Researcher: A glutamine on a strand of this target, a WYL domain-containing protein from Bacillota, sits where VH and VL meet.

The target sequence is: MPVNINFFRRSLCKNIFNAHQARWIRERTWHHSQQIEENPDGSLILTLKVSSLDAVKRWVMSFGAHAEVLSPPELQKEIKSDLQKMLQFYSN

The starting antibody Fv is: VH: QVQLVETGGGLVQPGGSLRLSCEASEITISRHTMTWVRQAPGKGLEWVSLITVSGNTYLSDSLKGRFTVSRDNSKNTMNLEMNSLRAGDTAVYYCARRDTRGVFGMDVWGQGTTVTVSS VL: AIQLTQSPSSLSASVGDRVTITCQATHDNGGIFNWYQQKPGKAPKLLIYDEYKLHTGVPSRFSGSGFGTTFTFTISSLQPEDIATYFCHQTKNYRNIFGPGTKVEIK

Folding the sequences together gives this model.
């Protein structure tokens, strides 16, 4: 049986918050690995090193349209798929 | 081309002071996180300080109380004020821009200015 | 406080050789690692960011990998223009630390 060396791997997940939400995001530590890049327009990018993207997906989606995943592409694709399905729920 | 140019280096006695400046062309310094990094002769790189877009400053713990980083937006410059200089501060001082699109690496560097602290 | 080491401190290899440099942190603080090339008399140049991604214009023979406290930088086929000192770098909460560097020479 091959050993799955990926048990310890962490992914870099980069999330941008608009200027409105950014004021509140910078006031807390959401994850011990978080690092913040400030943008001139008042938005910020919060980067996490995480072993699972599922929790990050739920967290970032909880901010609605105030937050966008910039990377990795796998998470972007998952969110897009979920949003397309969710849109069906509200289309009529 | 984006360029960073450091000035203000020179020879100074122990206990003396110097002010370094980093002037940028084709970028606005206040829109980026900016850093100072030094390199003693024949040695590796050592981070000195950083100033954020919002103007918050961070220094290496060993340099607190002696060095101050600041920014002058009207001149598009970043400055490093160095006080109580010691022989161990002898180095080439680089300014560098931290990349902005969620990248924490320093993607643009100046050519450096040399500070020599000796009797 | 976190410290970085690099091994080897220097190496000499032939054109076409695979070169591997290791950066070791004293503990895992969740910081992000980058790699720089510095040629004699020049400022450093960013090669690898986010631990494994190539910076714009960097040849594909350069690569980075790792996790936890051990990070690896590789040149798959050493070229004459790769003579330089290579530094690892960690960022964490607006603080930065560099490894001591690895000098790479051609035999």
């Amino acid at each position: 049986m091959p050993v799955n060396i990926n048990f310890f791997r962490r992914s870099l997940c980069k999330n941008i918050f608009n200027a409105h939400q950014a004021r509140w995001i910078r006031e807390r530590t959401w994850h011990h690995s978080q690092q913040i890049e400030e943008n001139p327009d008042g938005s910020l990018i919060l980067t996490l090193k995480v072993s699972s993207l599922d929790a990050v997906k739920r967290w970032v989606m909880s901010f609605g349209a105030h937050a966008e995943v910039l990377s990795p592409p796998e998470l972007q694709k998952e969110i897009k798929s979920d949003l397309q399905k969710m849109l069906q729920f509200y289309s009529n | 081309q984006v360029q960073l140019v450091e000035t203000g280096g020179g020879l100074v006695q122990p206990g003396g002071s110097l002010r370094l400046s980093c002037e940028a062309s084709e970028i606005t310094i206040s829109r980026h996180t900016m850093t100072w990094v030094r390199q003693a002769p024949g040695k590796g790189l050592e981070w000195v300080s950083l100033i954020t877009v919002s103007g918050n400053t961070y220094l290496s713990d060993s340099l607190k109380g002696r060095f101050t980083v600041s920014r002058d937006n009207s001149k598009n410059t970043m400055n490093l004020e160095m006080n109580s200089l010691r022989a161990g501060d002898t180095a080439v001082y680089y300014c560098a821009r931290r990349d902005t699109r969620g990248v924490f690496g320093m993607d643009v560097w100046g050519q450096g200015t040399t500070v020599t602290v000796s009797s | 406080a976190i410290q970085l080491t690099q091994s080897p401190s220097s190496l000499s290899a032939s054109v076409g050789d695979r070169v591997t440099i290791t950066c070791q942190a004293t503990h895992d603080n969740g910081g992000i690692f980058n790699w720089y090339q510095q040629k004699p008399g020049k400022a450093p140049k960013l090669l690898i960011y986010d631990e494994y991604k190539l910076h714009t214009g960097v040849p594909s023979r350069f690569s980075g990998s790792g996790f936890g406290t051990t990070f690896t930088f590789t040149i798959s086929s050493l070229q004459p223009e790769d003579i330089a000192t290579y530094f690892c770098h960690q960022t964490k909460n607006y603080r930065n630390i560099f490894g001591p560097g690895t000098k790479v020479e051609i035999k």

How do they fit together?

Modeller: With each chain numbered sequentially, that glutamine is target Gln35. It hydrogen-bonds to the CDR-L3 backbone and lies against VH Phe104. VH covers target Glu37, Glu38 and Pro40, while acidic VL residues pair with target Arg10, Lys14 and Lys49. All structures and binding changes here are computed, not measured.

Researcher: What comes of VH Thr52 to Tyr and Val53 to Trp in CDR-H2, with VL Asp50 to Glu in CDR-L2?

Modeller: The variant ranks far worse. Originally, the threonine hydrogen-bonds to target Glu38, the valine rests against it, and the aspartate pairs with target Lys14. The bulky rings may not fit, but no reliable pose emerges to show it.

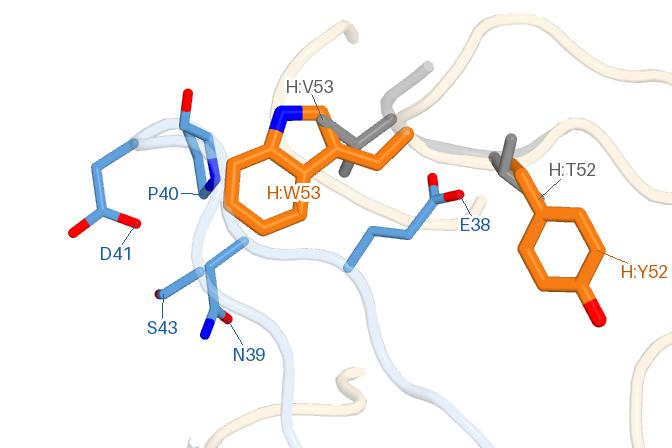
VH Thr52 to Tyr and Val53 to Trp are overlaid on the earlier pose, with old side chains gray, new ones orange, and target residues including Glu38 and Pro40 blue. Throughout, dashed lines are the polar contacts of just the one model drawn; the text goes by what most predictions agree on, which may be fewer bonds.

Researcher: And VH Gly102 to Glu and Phe104 to Tyr in CDR-H3, with VL Asp28 to Asn in CDR-L1?

Modeller: They are predicted to diminish binding greatly, and the placement is uncertain. The glycine's backbone bonds to target Lys14 and Glu37, so glutamate might crowd or repel Glu37. Asparagine also lacks the charge that pairs with target Arg10.

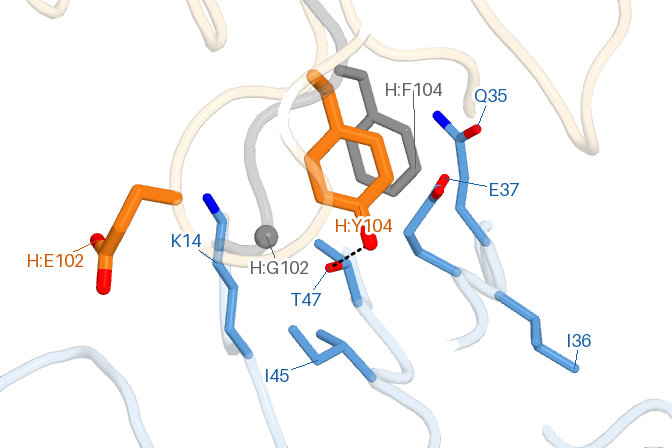
VH Gly102 to Glu and Phe104 to Tyr appear with target Lys14, Gln35, Ile36 and Glu37.

Researcher: What about VL Asp50 to Glu alone?

Modeller: It comes out far behind in the prediction. Glutamate keeps the contact with target Leu12 and the Lys14 salt bridge. However, target Glu37 trades its bonds to the VH Arg101 and Gly102 backbone for VH Thr33 and Arg98. The longer side chain may shift the interface.

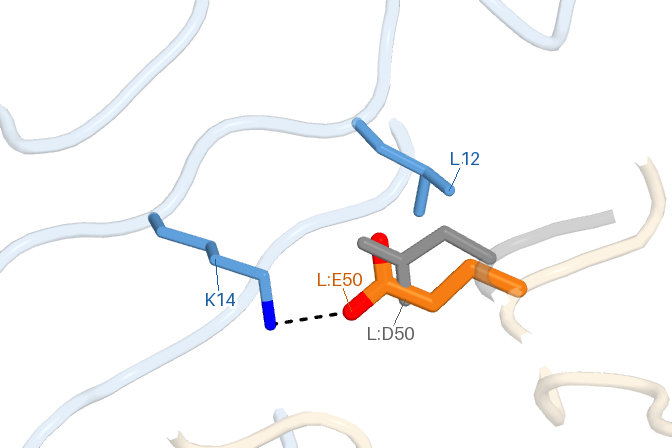
VL Asp50 to Glu is shown beside target Leu12 and Lys14.

Researcher: How about VH Arg31 to Tyr in CDR-H1, VH Phe104 to Ile, and VL Ile32 to Thr in CDR-L1?

Modeller: That ranks worse. Tyrosine still meets target Pro40, but the new isoleucine only grazes the surface where phenylalanine covers target Gln35, Ile36 and Thr47. Threonine exchanges packing against target Leu12 for a hydrogen bond to Gln35. Reduced nonpolar contact is a plausible cause.

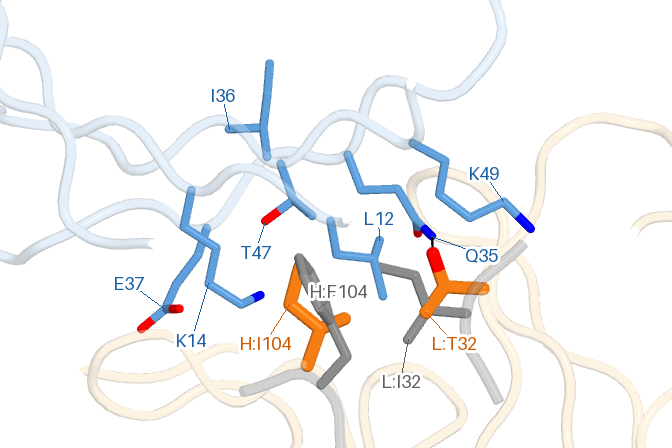
VH Phe104 to Ile and VL Ile32 to Thr appear with target Leu12, Gln35, Ile36 and Thr47.

Researcher: What does VL Asp50 to Ser do?

Modeller: It is predicted to diminish binding sharply, leaving no dependable pose. Small, neutral serine cannot form the salt bridge to target Lys14.

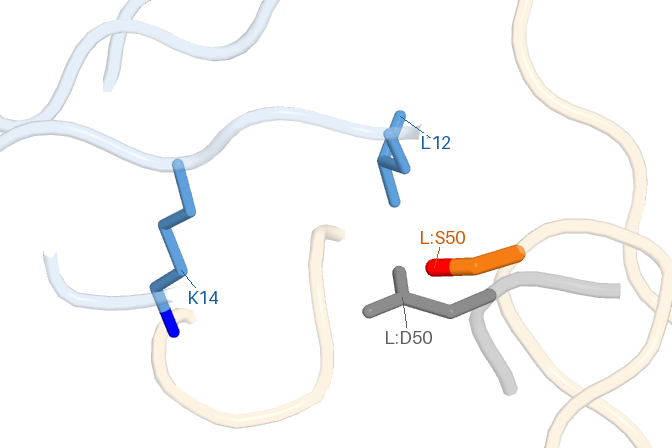
VL Asp50 to Ser is drawn with target Leu12 and Lys14.

Researcher: And VH Thr52 to Met, with Arg98 to Ser and Val103 to Glu in CDR-H3?

Modeller: The set ranks far worse and cannot be placed reliably. Methionine lacks the hydroxyl for bonding to target Glu38. The other positions skim target Glu37, where a more negative loop might be repelled.

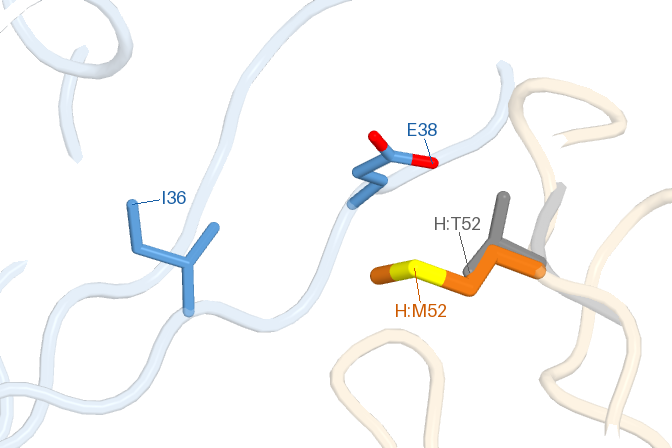
VH Thr52 to Met is overlaid on the earlier pose near target Ile36 and Glu38.

Researcher: How does VL Asp50 to Asn fare?

Modeller: It falls far behind in the prediction, with no settled pose. Asparagine is about aspartate's size but neutral, suggesting that the charge facing target Lys14 matters.

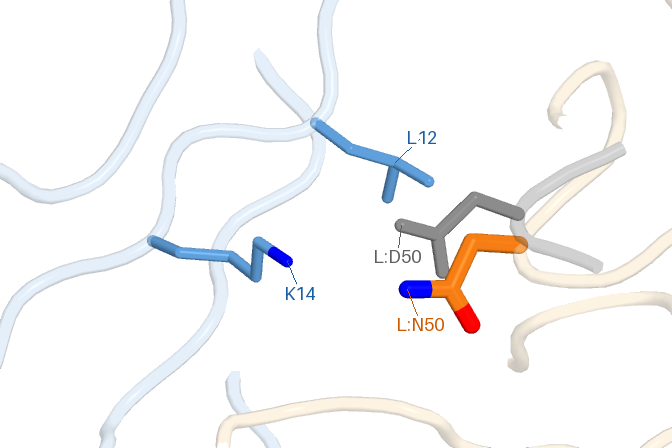
VL Asp50 to Asn appears beside target Leu12 and Lys14.

Researcher: What about VL Tyr94 to Glu in CDR-L3?

Modeller: It is predicted to boost binding, and this variant replaces the starting design as the template. Tyrosine's hydrogen bond to the target Ile36 backbone disappears, and glutamate hardly reaches that residue. VH Val53 gains contact with target Pro40, while VH Phe104 loses target Thr47. These changes do not clearly explain the gain.

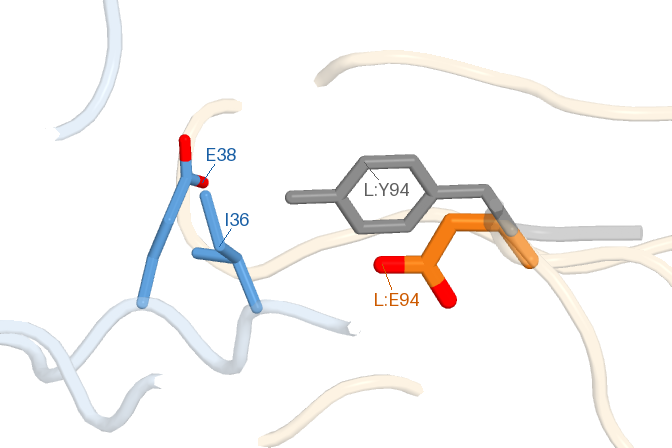
VL Tyr94 to Glu is shown with target Ile36 and Glu38.

Researcher: And VL Asp50 to Asn on this template?

Modeller: Again it ranks far worse, without a trustworthy pose. VL Glu94 apparently cannot compensate for removing the charge opposite target Lys14.

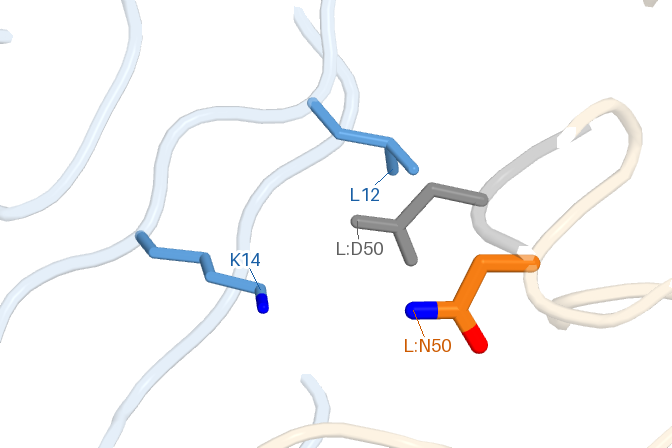
Target Leu12 and Lys14 accompany VL Asp50 to Asn.

Researcher: What happens with VH Val53 to Asn?

Modeller: The prediction puts it behind. Asparagine keeps valine's contact with target Pro40 and adds hydrogen bonds to target Asn39 and the Glu38 backbone. But VH Arg31 leaves Pro40 and VH Ser54 loses its bond to Glu38, which may outweigh those additions.

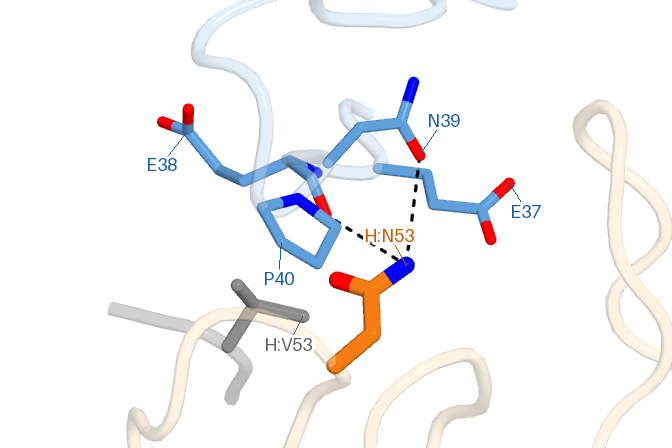
VH Val53 to Asn appears with target Glu38, Asn39 and Pro40.

Researcher: And VL Asp28 to Ile?

Modeller: That is predicted to diminish binding greatly. Aspartate forms a salt bridge with target Arg10, whereas isoleucine finds no lasting contact. Losing the charge pair is the likely cost.

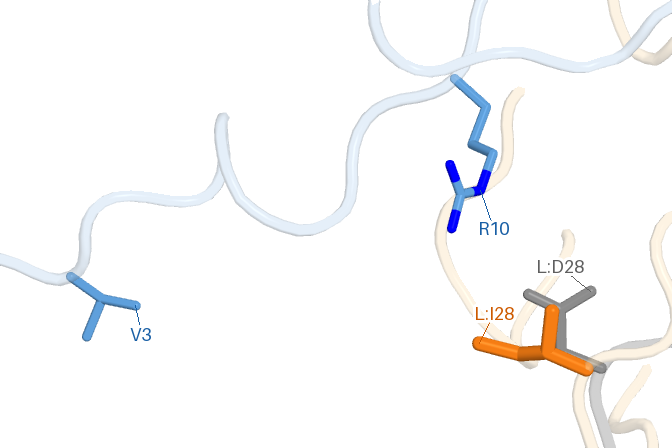
VL Asp28 to Ile is drawn with target Val3 and Arg10.

Researcher: How do VH Thr100 to Asn and Val103 to Lys in CDR-H3 fare with VL Ile32 to Ser?

Modeller: Together they rank far worse, and the pose is unresolved. Both original VH residues merely brush target Glu37, while the isoleucine nestles against target Leu12 and Thr47. Serine probably sacrifices that packing, though its effect is not isolated.

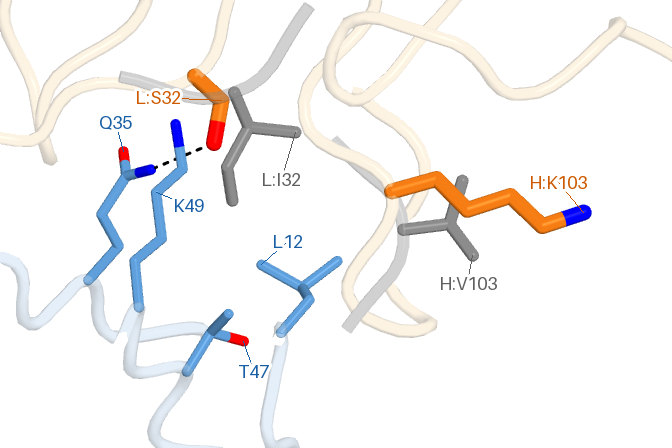
VL Ile32 to Ser and VH Val103 to Lys appear with target Leu12, Gln35, Thr47 and Lys49.

Researcher: What does VL Gly30 to Asp do in CDR-L1?

Modeller: It comes out ahead in the prediction and joins the template. Glycine makes only glancing contact, but aspartate forms a salt bridge with target Arg10, hydrogen-bonds to His32 and rests against Ser33. A carboxylate seems well suited to this polar, positively charged patch.

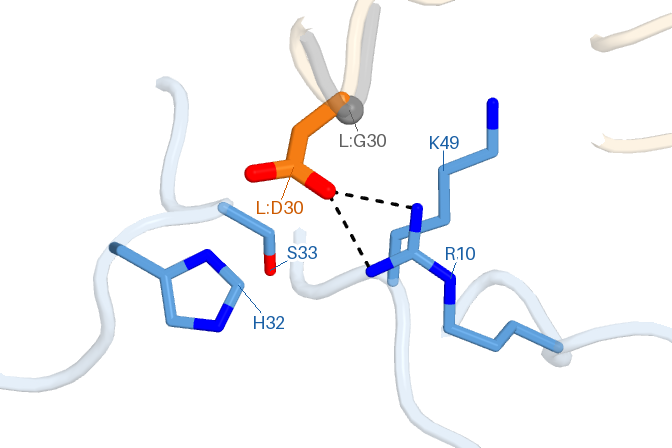
VL Gly30 to Asp is shown with target Arg10, His32, Ser33 and Lys49.

Researcher: And VH Ser54 to Pro in CDR-H2, VH Arg98 to Lys, and VL Glu94 to Tyr?

Modeller: The combination ranks better and becomes the template. Proline replaces serine's hydrogen bond to target Glu38 with packing. Where arginine only skims target Ile36, lysine lies along target Glu37 and forms a salt bridge with it. The restored tyrosine, like glutamate, scarcely meets Ile36. The new charge pair may help, but no substitution can take sole credit.

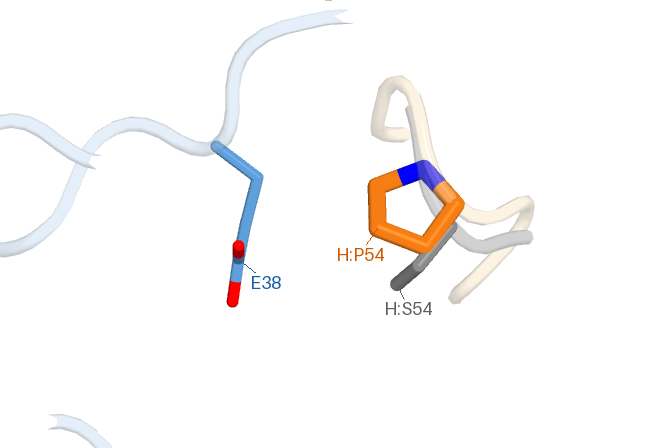
VH Ser54 to Pro appears beside target Glu38.

Researcher: What about VL Asp50 to Pro?

Modeller: It lands far behind in the prediction, with no reliable placement. Proline offers target Lys14 no charge and may also distort the loop.

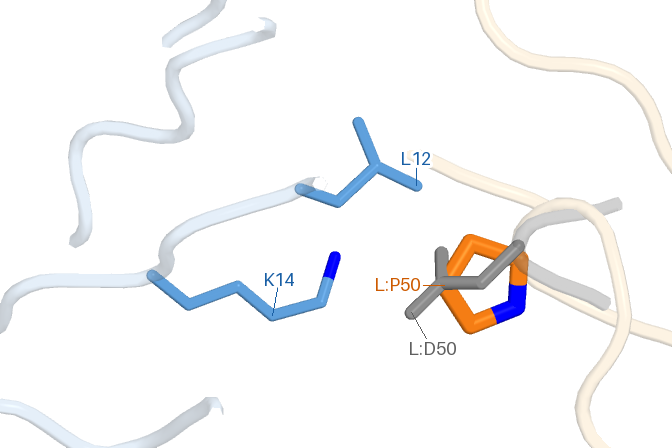
VL Asp50 to Pro is overlaid on the earlier pose near target Leu12 and Lys14.

Researcher: And VL Lys92 to Tyr in CDR-L3?

Modeller: Predicted binding is essentially unchanged, so the template stays. Lysine's hydrogen bond to the target His32 backbone gives way to faint contact with His32 and Gln35, and VL Phe67 loses its contact with target Arg9. Those interactions appear dispensable here.

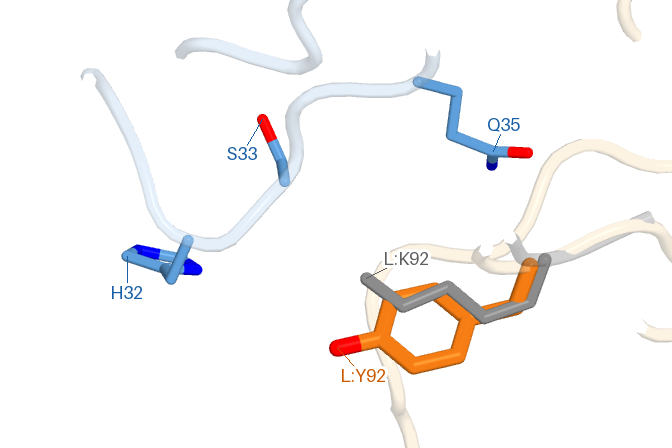
VL Lys92 to Tyr is drawn with target His32, Ser33 and Gln35.

Researcher: Which design is best overall?

Modeller: The one carrying VH Ser54 to Pro, VH Arg98 to Lys and VL Gly30 to Asp, with VL Tyr94 back in place. It ranks far better than the start, and its interface is modelled with confidence.

Its sequence is: VH: QVQLVETGGGLVQPGGSLRLSCEASEITISRHTMTWVRQAPGKGLEWVSLITVPGNTYLSDSLKGRFTVSRDNSKNTMNLEMNSLRAGDTAVYYCARKDTRGVFGMDVWGQGTTVTVSS VL: AIQLTQSPSSLSASVGDRVTITCQATHDNDGIFNWYQQKPGKAPKLLIYDEYKLHTGVPSRFSGSGFGTTFTFTISSLQPEDIATYFCHQTKNYRNIFGPGTKVEIK

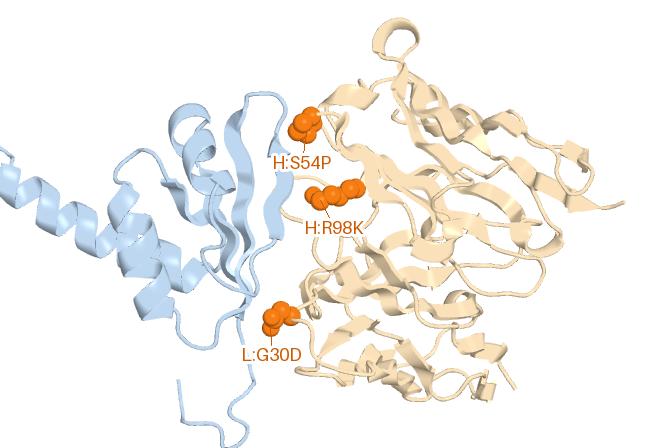
The final complex shows the target in pale blue and the binder in pale orange, with side chains that differ from the start as orange spheres.

Researcher: What does this target want from a binder?

Modeller: The predictions favor acidic VL side chains facing its basic residues: Asp28 and Asp30 at target Arg10, and Asp50 at target Lys14. VL position 50 seems to need both negative charge and short reach, since Glu, Ser, Asn and Pro all rank far worse. VL Glu51 pairs with target Lys49, though no variant tests it.

On evidence from combined substitutions, they also favor VH Lys98 at target Glu37, VH Pro54 at Glu38, and nonpolar packing from VH Phe104 at Gln35 and VL Ile32 at Leu12. The best design keeps backbone hydrogen bonds from CDR-H3 to target Lys14 and Glu37, and from CDR-L3 to Gln35.

The predictions argue against removing VL Asp28 or Asp50, or adding hydrogen bonds at VH position 53 at its neighbors' expense. More tentatively, they discourage bulky rings in CDR-H2 and acidic CDR-H3 substitutions near target Glu37.